# Fitting a Minibinder to an XRE Family Transcriptional Regulator

The surface our binder covers is a mostly helical stretch of an XRE family transcriptional regulator, with glutamates toward one end, lysines toward the other, and a phenylalanine and a leucine between them. The binder is a helical miniprotein of 73 residues.

Target sequence: MSVQEAIQTLEEERFKFSLHLKKKRLKPRMLAPVIGKSESYVRQLLSGAATGDAAKEHLDKLFKFTDYNGEGWL

Starting binder: STTTAIIREAYRLIERVRRRKRAREQQQGAGAPPTAEEEEAKSELLQFLIANKEPLEEALENEEFLDDLEEVL

In silico complex, binder last:
């Protein structure tokens, strides 16, 4: 797998979660209290700008809260 | 309009995924894992949506369109 293919795969996984949130009518501001963070931080998680172990733990909480069973990107 | 053409193309790409899924199901059964061709079609659809997210903003709030996407992705 090339670096470009890996980047596309992660981009696609992030986009699929964004579709899941749209289907459930969940906006970033509604997710912020779930993980005790700002709306801006949630947007950084969803865009892939936030990384590291803490970001992965926060994203996993959002997956559980929203009942998302797809692949993550962190 | 440009938005209408983009939605029309999105549905063309959705149909390509459906055709690949039906072909897989007929050849290997409904429980078989996706083929490489089916995964490629899914990736092509996703890349198109990502590239056109802004003109698709309203469509991506439409429940019927989201249902069609969920079915194939």
């Amino acid at each position: 797998m090339s670096v470009q293919e890996a980047i596309q795969t992660l981009e696609e996984e992030r986009f699929k979660f964004s579709l899941h949130l749209k289907k459930k009518r969940l906006k970033p501001r509604m997710l912020a209290p779930v993980i005790g963070k700002s709306e801006s931080y949630v947007r950084q998680l969803l865009s892939g700008a936030a990384t590291g172990d803490a970001a992965k733990e926060h994203l996993d909480k959002l997956f559980k809260f929203t009942d998302y069973n797809g692949e993550g990107w962190l | 309009s440009t938005t209408t053409a983009i939605i029309r193309e999105a549905y063309r790409l959705i149909e390509r995924v459906r055709r690949r899924k039906r072909a897989r199901e007929q050849q290997q059964g409904a429980g078989a894992p996706p083929t490489a061709e089916e995964e490629e079609a899914k990736s092509e659809l996703l890349q198109f949506l990502i590239a056109n997210k802004e003109p698709l903003e309203e469509a991506l709030e439409n429940e019927e369109f989201l249902d069609d996407l969920e079915e194939v992705l």

All the structures and binding outcomes here are computed predictions, and none has been measured.

## S43E, K53E and P55A

On binder helix 2, Ser43 hydrogen-bonds to target Glu12, Lys53 rests on target Phe15, and Pro55 makes no lasting contact. What would you expect S43E, K53E and P55A together to do to binding?

Result: Probably weaken it, by the prediction, so we keep the starting design. Glu53 stays on Phe15 and forms a salt bridge with target Arg14, while Glu43 hydrogen-bonds to target Gln8 but sits near Glu12. Repulsion there may outweigh the gains, though no substitution is tested alone.

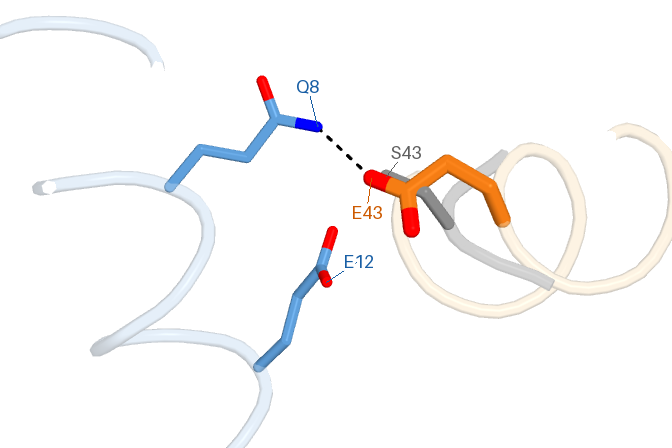
S43E, with the old side chain in gray, the new in orange, and target Gln8 and Glu12 in blue. The close-ups each come from a single predicted structure, whose polar contacts are dashed; the description keeps to bonds found in a majority of the models.

## L69M

Leu69, on binder helix 3, only grazes target Leu19. Would you expect L69M to loosen the binder's hold?

Result: Yes, the predicted hold loosens. Met69 does pack against Leu19, so the contacts leave the loss unexplained.

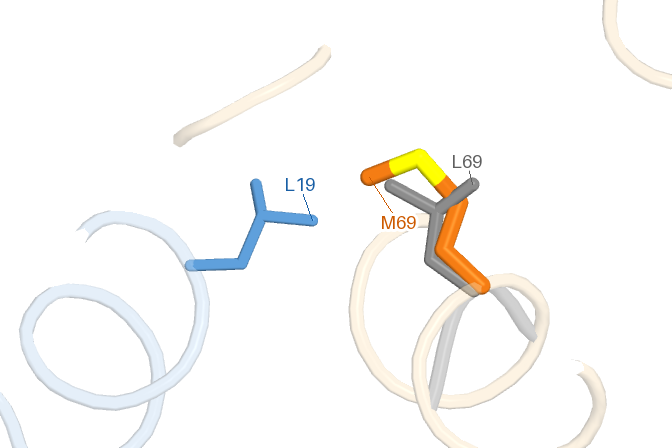
L69M beside target Leu19.

## Q47L

Gln47, on binder helix 2, lies against target Gln8 and hydrogen-bonds to Glu12. Does Q47L compromise binding relative to the best design so far?

Result: Yes, severely in the prediction, and the binder cannot be placed reliably. Leucine's side chain cannot hydrogen-bond, which probably deprives Glu12 of an important partner.

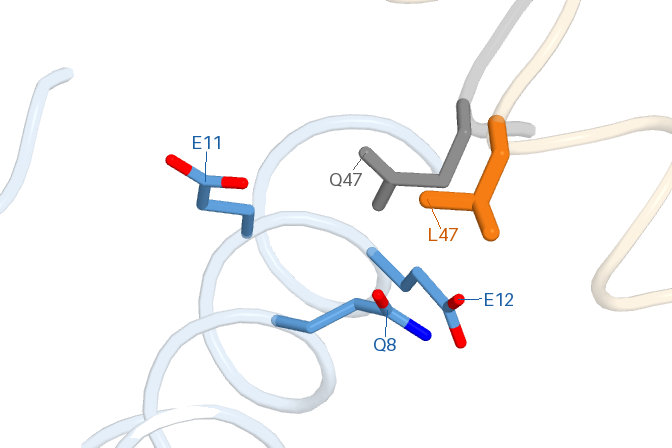
Q47L with target Gln8, Glu11 and Glu12.

## D67R

Asp67, on binder helix 3, forms a salt bridge with target Lys23. What, if anything, should D67R do to binding?

Result: It is predicted to weaken it. Arg67 finds no steady partner, and reversing the charge presumably forfeits a useful attraction to the lysine.

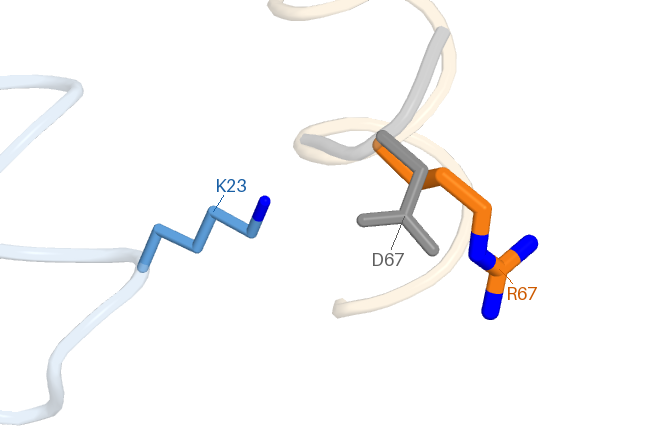
D67R beside target Lys23.

## T2F

Thr2, on binder helix 1, has no regular contact with the target. Would T2F loosen the hold?

Result: No, the modelled hold tightens, and this mutant becomes the best design so far. Phe2 has no regular contact either, so the interface offers no explanation.

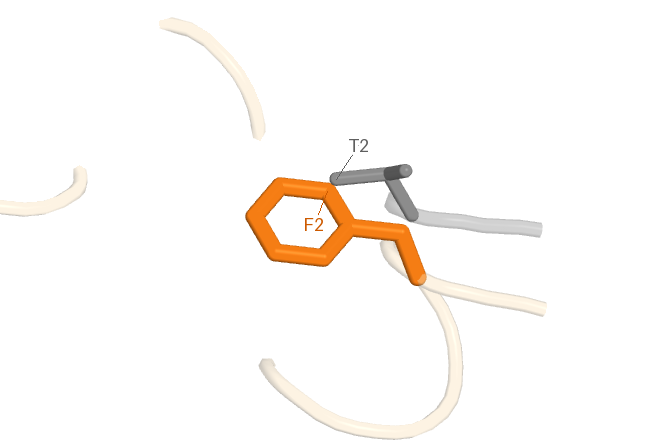
T2F, with no target residue near enough to draw.

## L49F, L66T and E70K

Leu49, on binder helix 2, presses on target Phe15. On helix 3, Leu66 lies against target Lys22 and Lys23, and Glu70 forms a salt bridge with Lys23. Do L49F, L66T and E70K compromise binding?

Result: Yes, predicted binding is far poorer, with no dependable arrangement of the complex. Lys70 may repel Lys23, threonine may pack poorly, or phenylalanine may crowd Phe15; we cannot separate these effects.

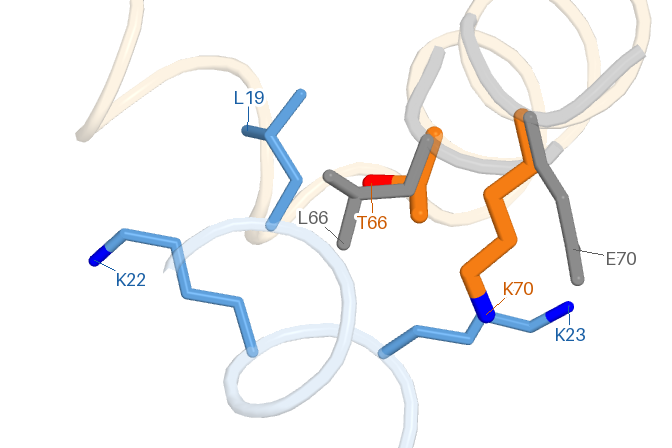
L66T and E70K, laid onto the earlier design's pose, with target Leu19, Lys22 and Lys23.

## P55K, A59L and D68E

Pro55 and Ala59 sit on binder helix 2 and Asp68 on helix 3, none steadily touching the target. What do you expect from P55K, A59L and D68E?

Result: Stronger predicted binding, so all three are carried forward with T2F. The new side chains make no steady contact, but target Phe15 gains binder Leu46 as a partner and loses Lys53. Replacing proline might steady the helix, although P55A appeared in a losing mutant, and no single substitution can take the credit.

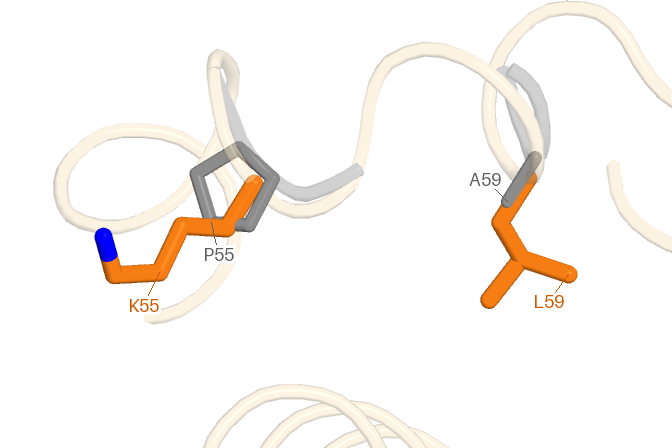
P55K and A59L, with no target residue close enough to show.

## I50T

Ile50, on binder helix 2, nestles against target Glu11, Glu12 and Phe15. Would you expect I50T to loosen the hold?

Result: Yes, the computed hold loosens greatly, and the binder's position becomes uncertain. Threonine keeps isoleucine's branching but is smaller and more polar, so it probably covers this patch poorly.

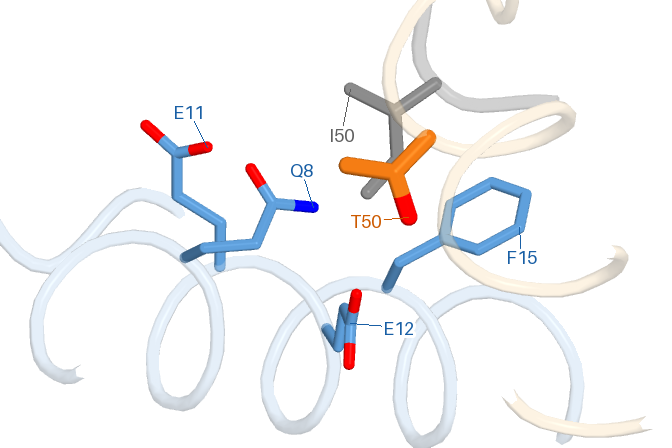
I50T with target Gln8, Glu11, Glu12 and Phe15.

## L66F

Return to binder Leu66, which leans on target Lys22 and Lys23. Does L66F compromise binding?

Result: Yes, the predicted loss is large, and no trustworthy pose emerges. Lysine's hydrocarbon stem offers a nonpolar surface, but a broad, rigid ring may not fit where leucine does.

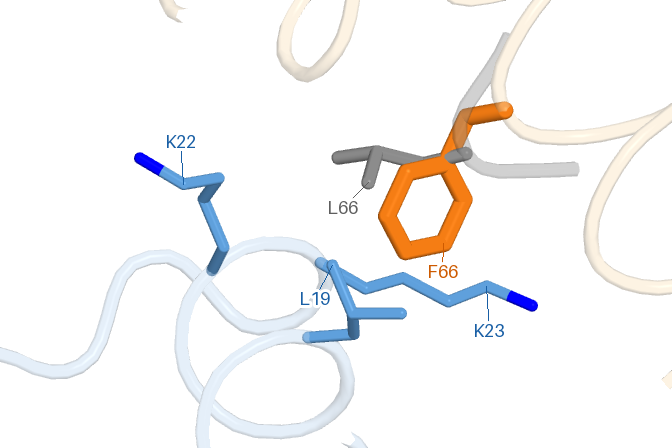
L66F with target Leu19, Lys22 and Lys23.

## L66H

Take the same leucine, against the same two target lysines. What would L66H do to binding?

Result: Weaken it greatly, according to the model, which again cannot settle on a placement. Histidine brings both a ring and polarity, and the site seems to prefer leucine's aliphatic shape.

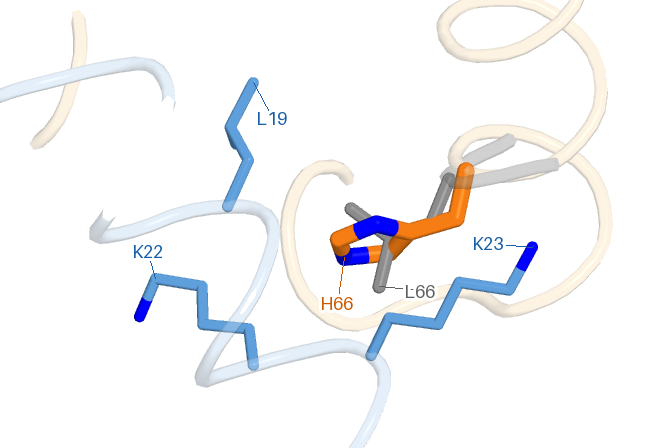
L66H with target Leu19, Lys22 and Lys23.

## I50M

Binder Ile50 still touches target Glu11, Glu12 and Phe15. Would I50M loosen the hold?

Result: Yes, it is predicted to loosen, though less than with threonine. Met50 keeps Glu12 and Phe15 but loses Glu11, while binder Ser43 gains a hydrogen bond to target Gln8. Staying nonpolar probably preserves part of isoleucine's fit.

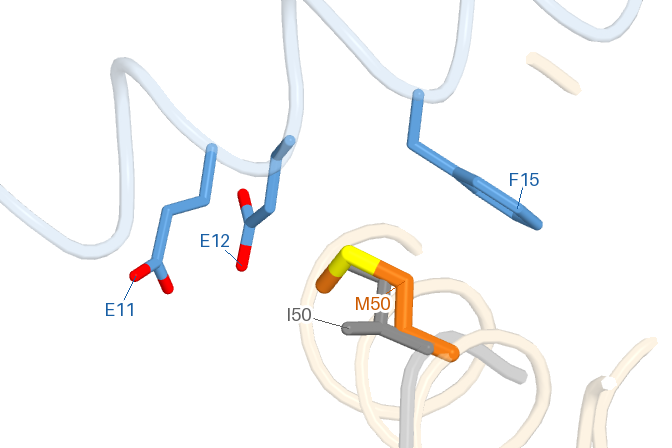
I50M with target Glu11, Glu12 and Phe15.

## L46I

Leu46, on binder helix 2, now contacts target Glu12, Phe15 and Lys16. Does L46I compromise binding relative to the best design so far?

Result: Yes, modelled binding suffers. Ile46 keeps the same partners and binder Ser43 gains a hydrogen bond to target Gln8, but binder Ile50 loses Glu12. Branching nearer the backbone may disturb that neighbour's packing.

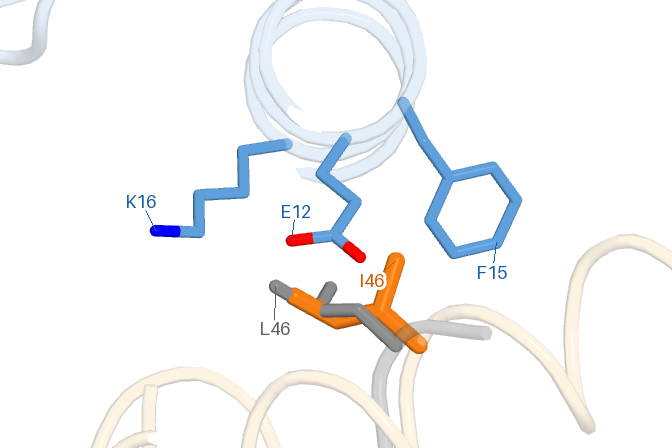
L46I with target Glu12, Phe15 and Lys16.

## L73A

Leu73, in the loop that ends the binder, just brushes target Leu19. What, if anything, will L73A do?

Result: It sharply weakens predicted binding. Ala73 makes no lasting contact, and Leu19 now meets binder Leu66 in place of Leu69. The terminal leucine may help position helix 3, since its own faint contact hardly explains so large a loss.

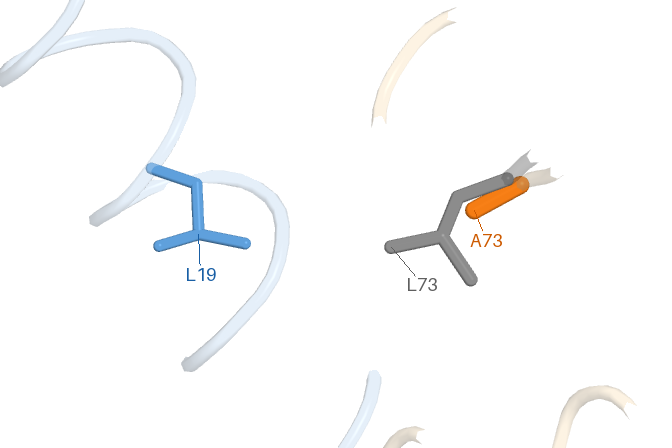
L73A near target Leu19.

## I50N

Consider binder Ile50 again, set against target Phe15 and the neighbouring Glu11 and Glu12. Would you expect I50N to loosen the hold?

Result: Yes, the computed hold is far looser. Asn50 retains only Phe15. As with threonine, a small polar side chain seems unable to replace isoleucine's packing.

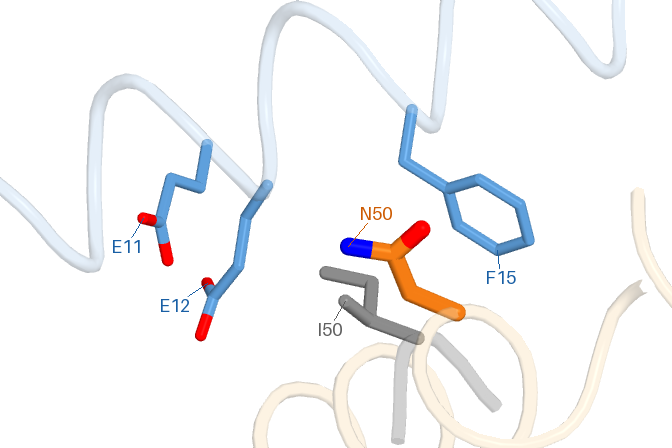
I50N with target Glu11, Glu12 and Phe15.

## L49H, L66K and E70P

Binder Leu49 meets target Phe15, Leu66 meets target Lys22 and Lys23, and Glu70 both packs and pairs its charge with Lys23. Do L49H, L66K and E70P compromise binding?

Result: Yes, heavily in the prediction, which yields no convincing complex. Lys66 may repel the target's lysines, proline may distort helix 3, and histidine may suit Phe15 poorly, but we cannot apportion the blame.

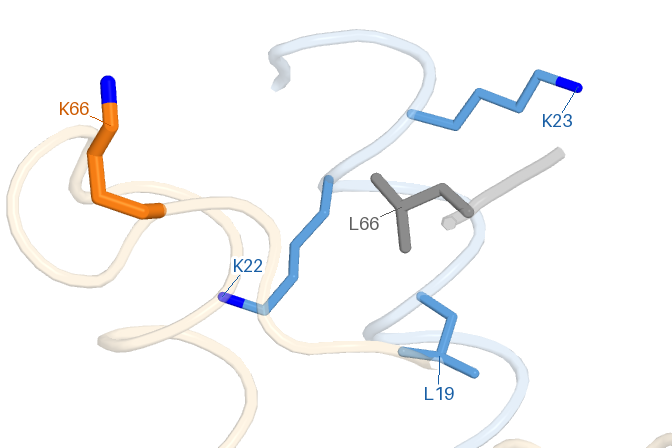
L66K, laid onto the earlier design's pose, with target Leu19, Lys22 and Lys23.

## Y11E

Tyr11, on binder helix 1, has no steady partner on the target. What would you expect Y11E to do to binding?

Result: Probably strengthen it, by the computation, and we keep the substitution. The new glutamate has no steady partner either, yet binder Lys53 returns to target Phe15. Any effect is probably indirect.

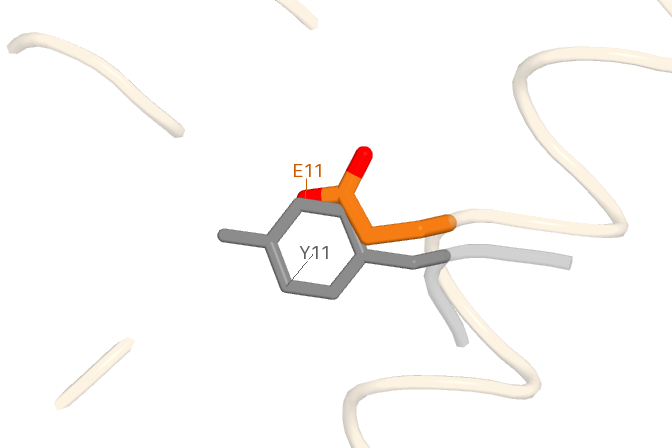
Y11E, with no target residue within drawing range.

## What this target wants

The best design overall carries T2F, Y11E, P55K, A59L and D68E. It is predicted to bind far better than the start, with a confidently modelled interface.

Final binder: SFTTAIIREAERLIERVRRRKRAREQQQGAGAPPTAEEEEAKSELLQFLIANKEKLEELLENEEFLDELEEVL

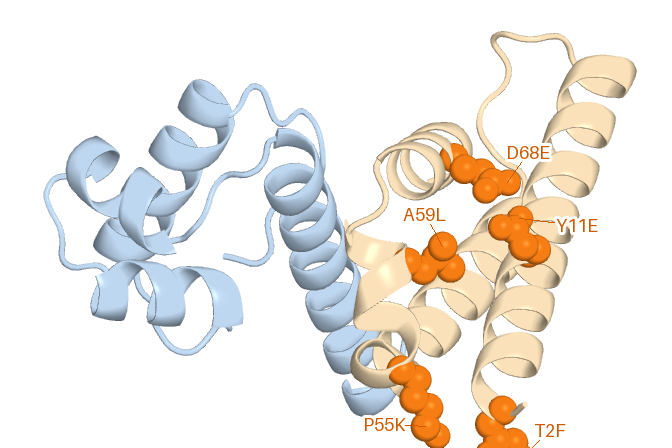
The final complex, with the target pale blue, the binder pale orange, and side chains that differ from the start as orange spheres.

On binder helix 2, the predictions favor aliphatic side chains around target Phe15, particularly leucine at 46 and isoleucine at 50. Leu49 joins them, though it is never changed alone. Beside this patch, they favor neutral hydrogen-bonding partners for target Gln8 and Glu12: Gln47 and, less certainly, Ser43.

Facing the target's lysines, they favor leucine at 66 and acidic side chains, with Asp67 and Glu70 pairing with Lys23, and Glu61 with Lys22. Of these acids, only Asp67 is tested alone. Near target Leu19, they favor keeping binder Leu69 and Leu73.

The predictions argue against small polar residues at binder position 50, rings at 66, trimming Leu73, and placing like charges face to face. Even conservative substitutions at the interface lose ground, while every predicted gain comes from positions without steady target contact.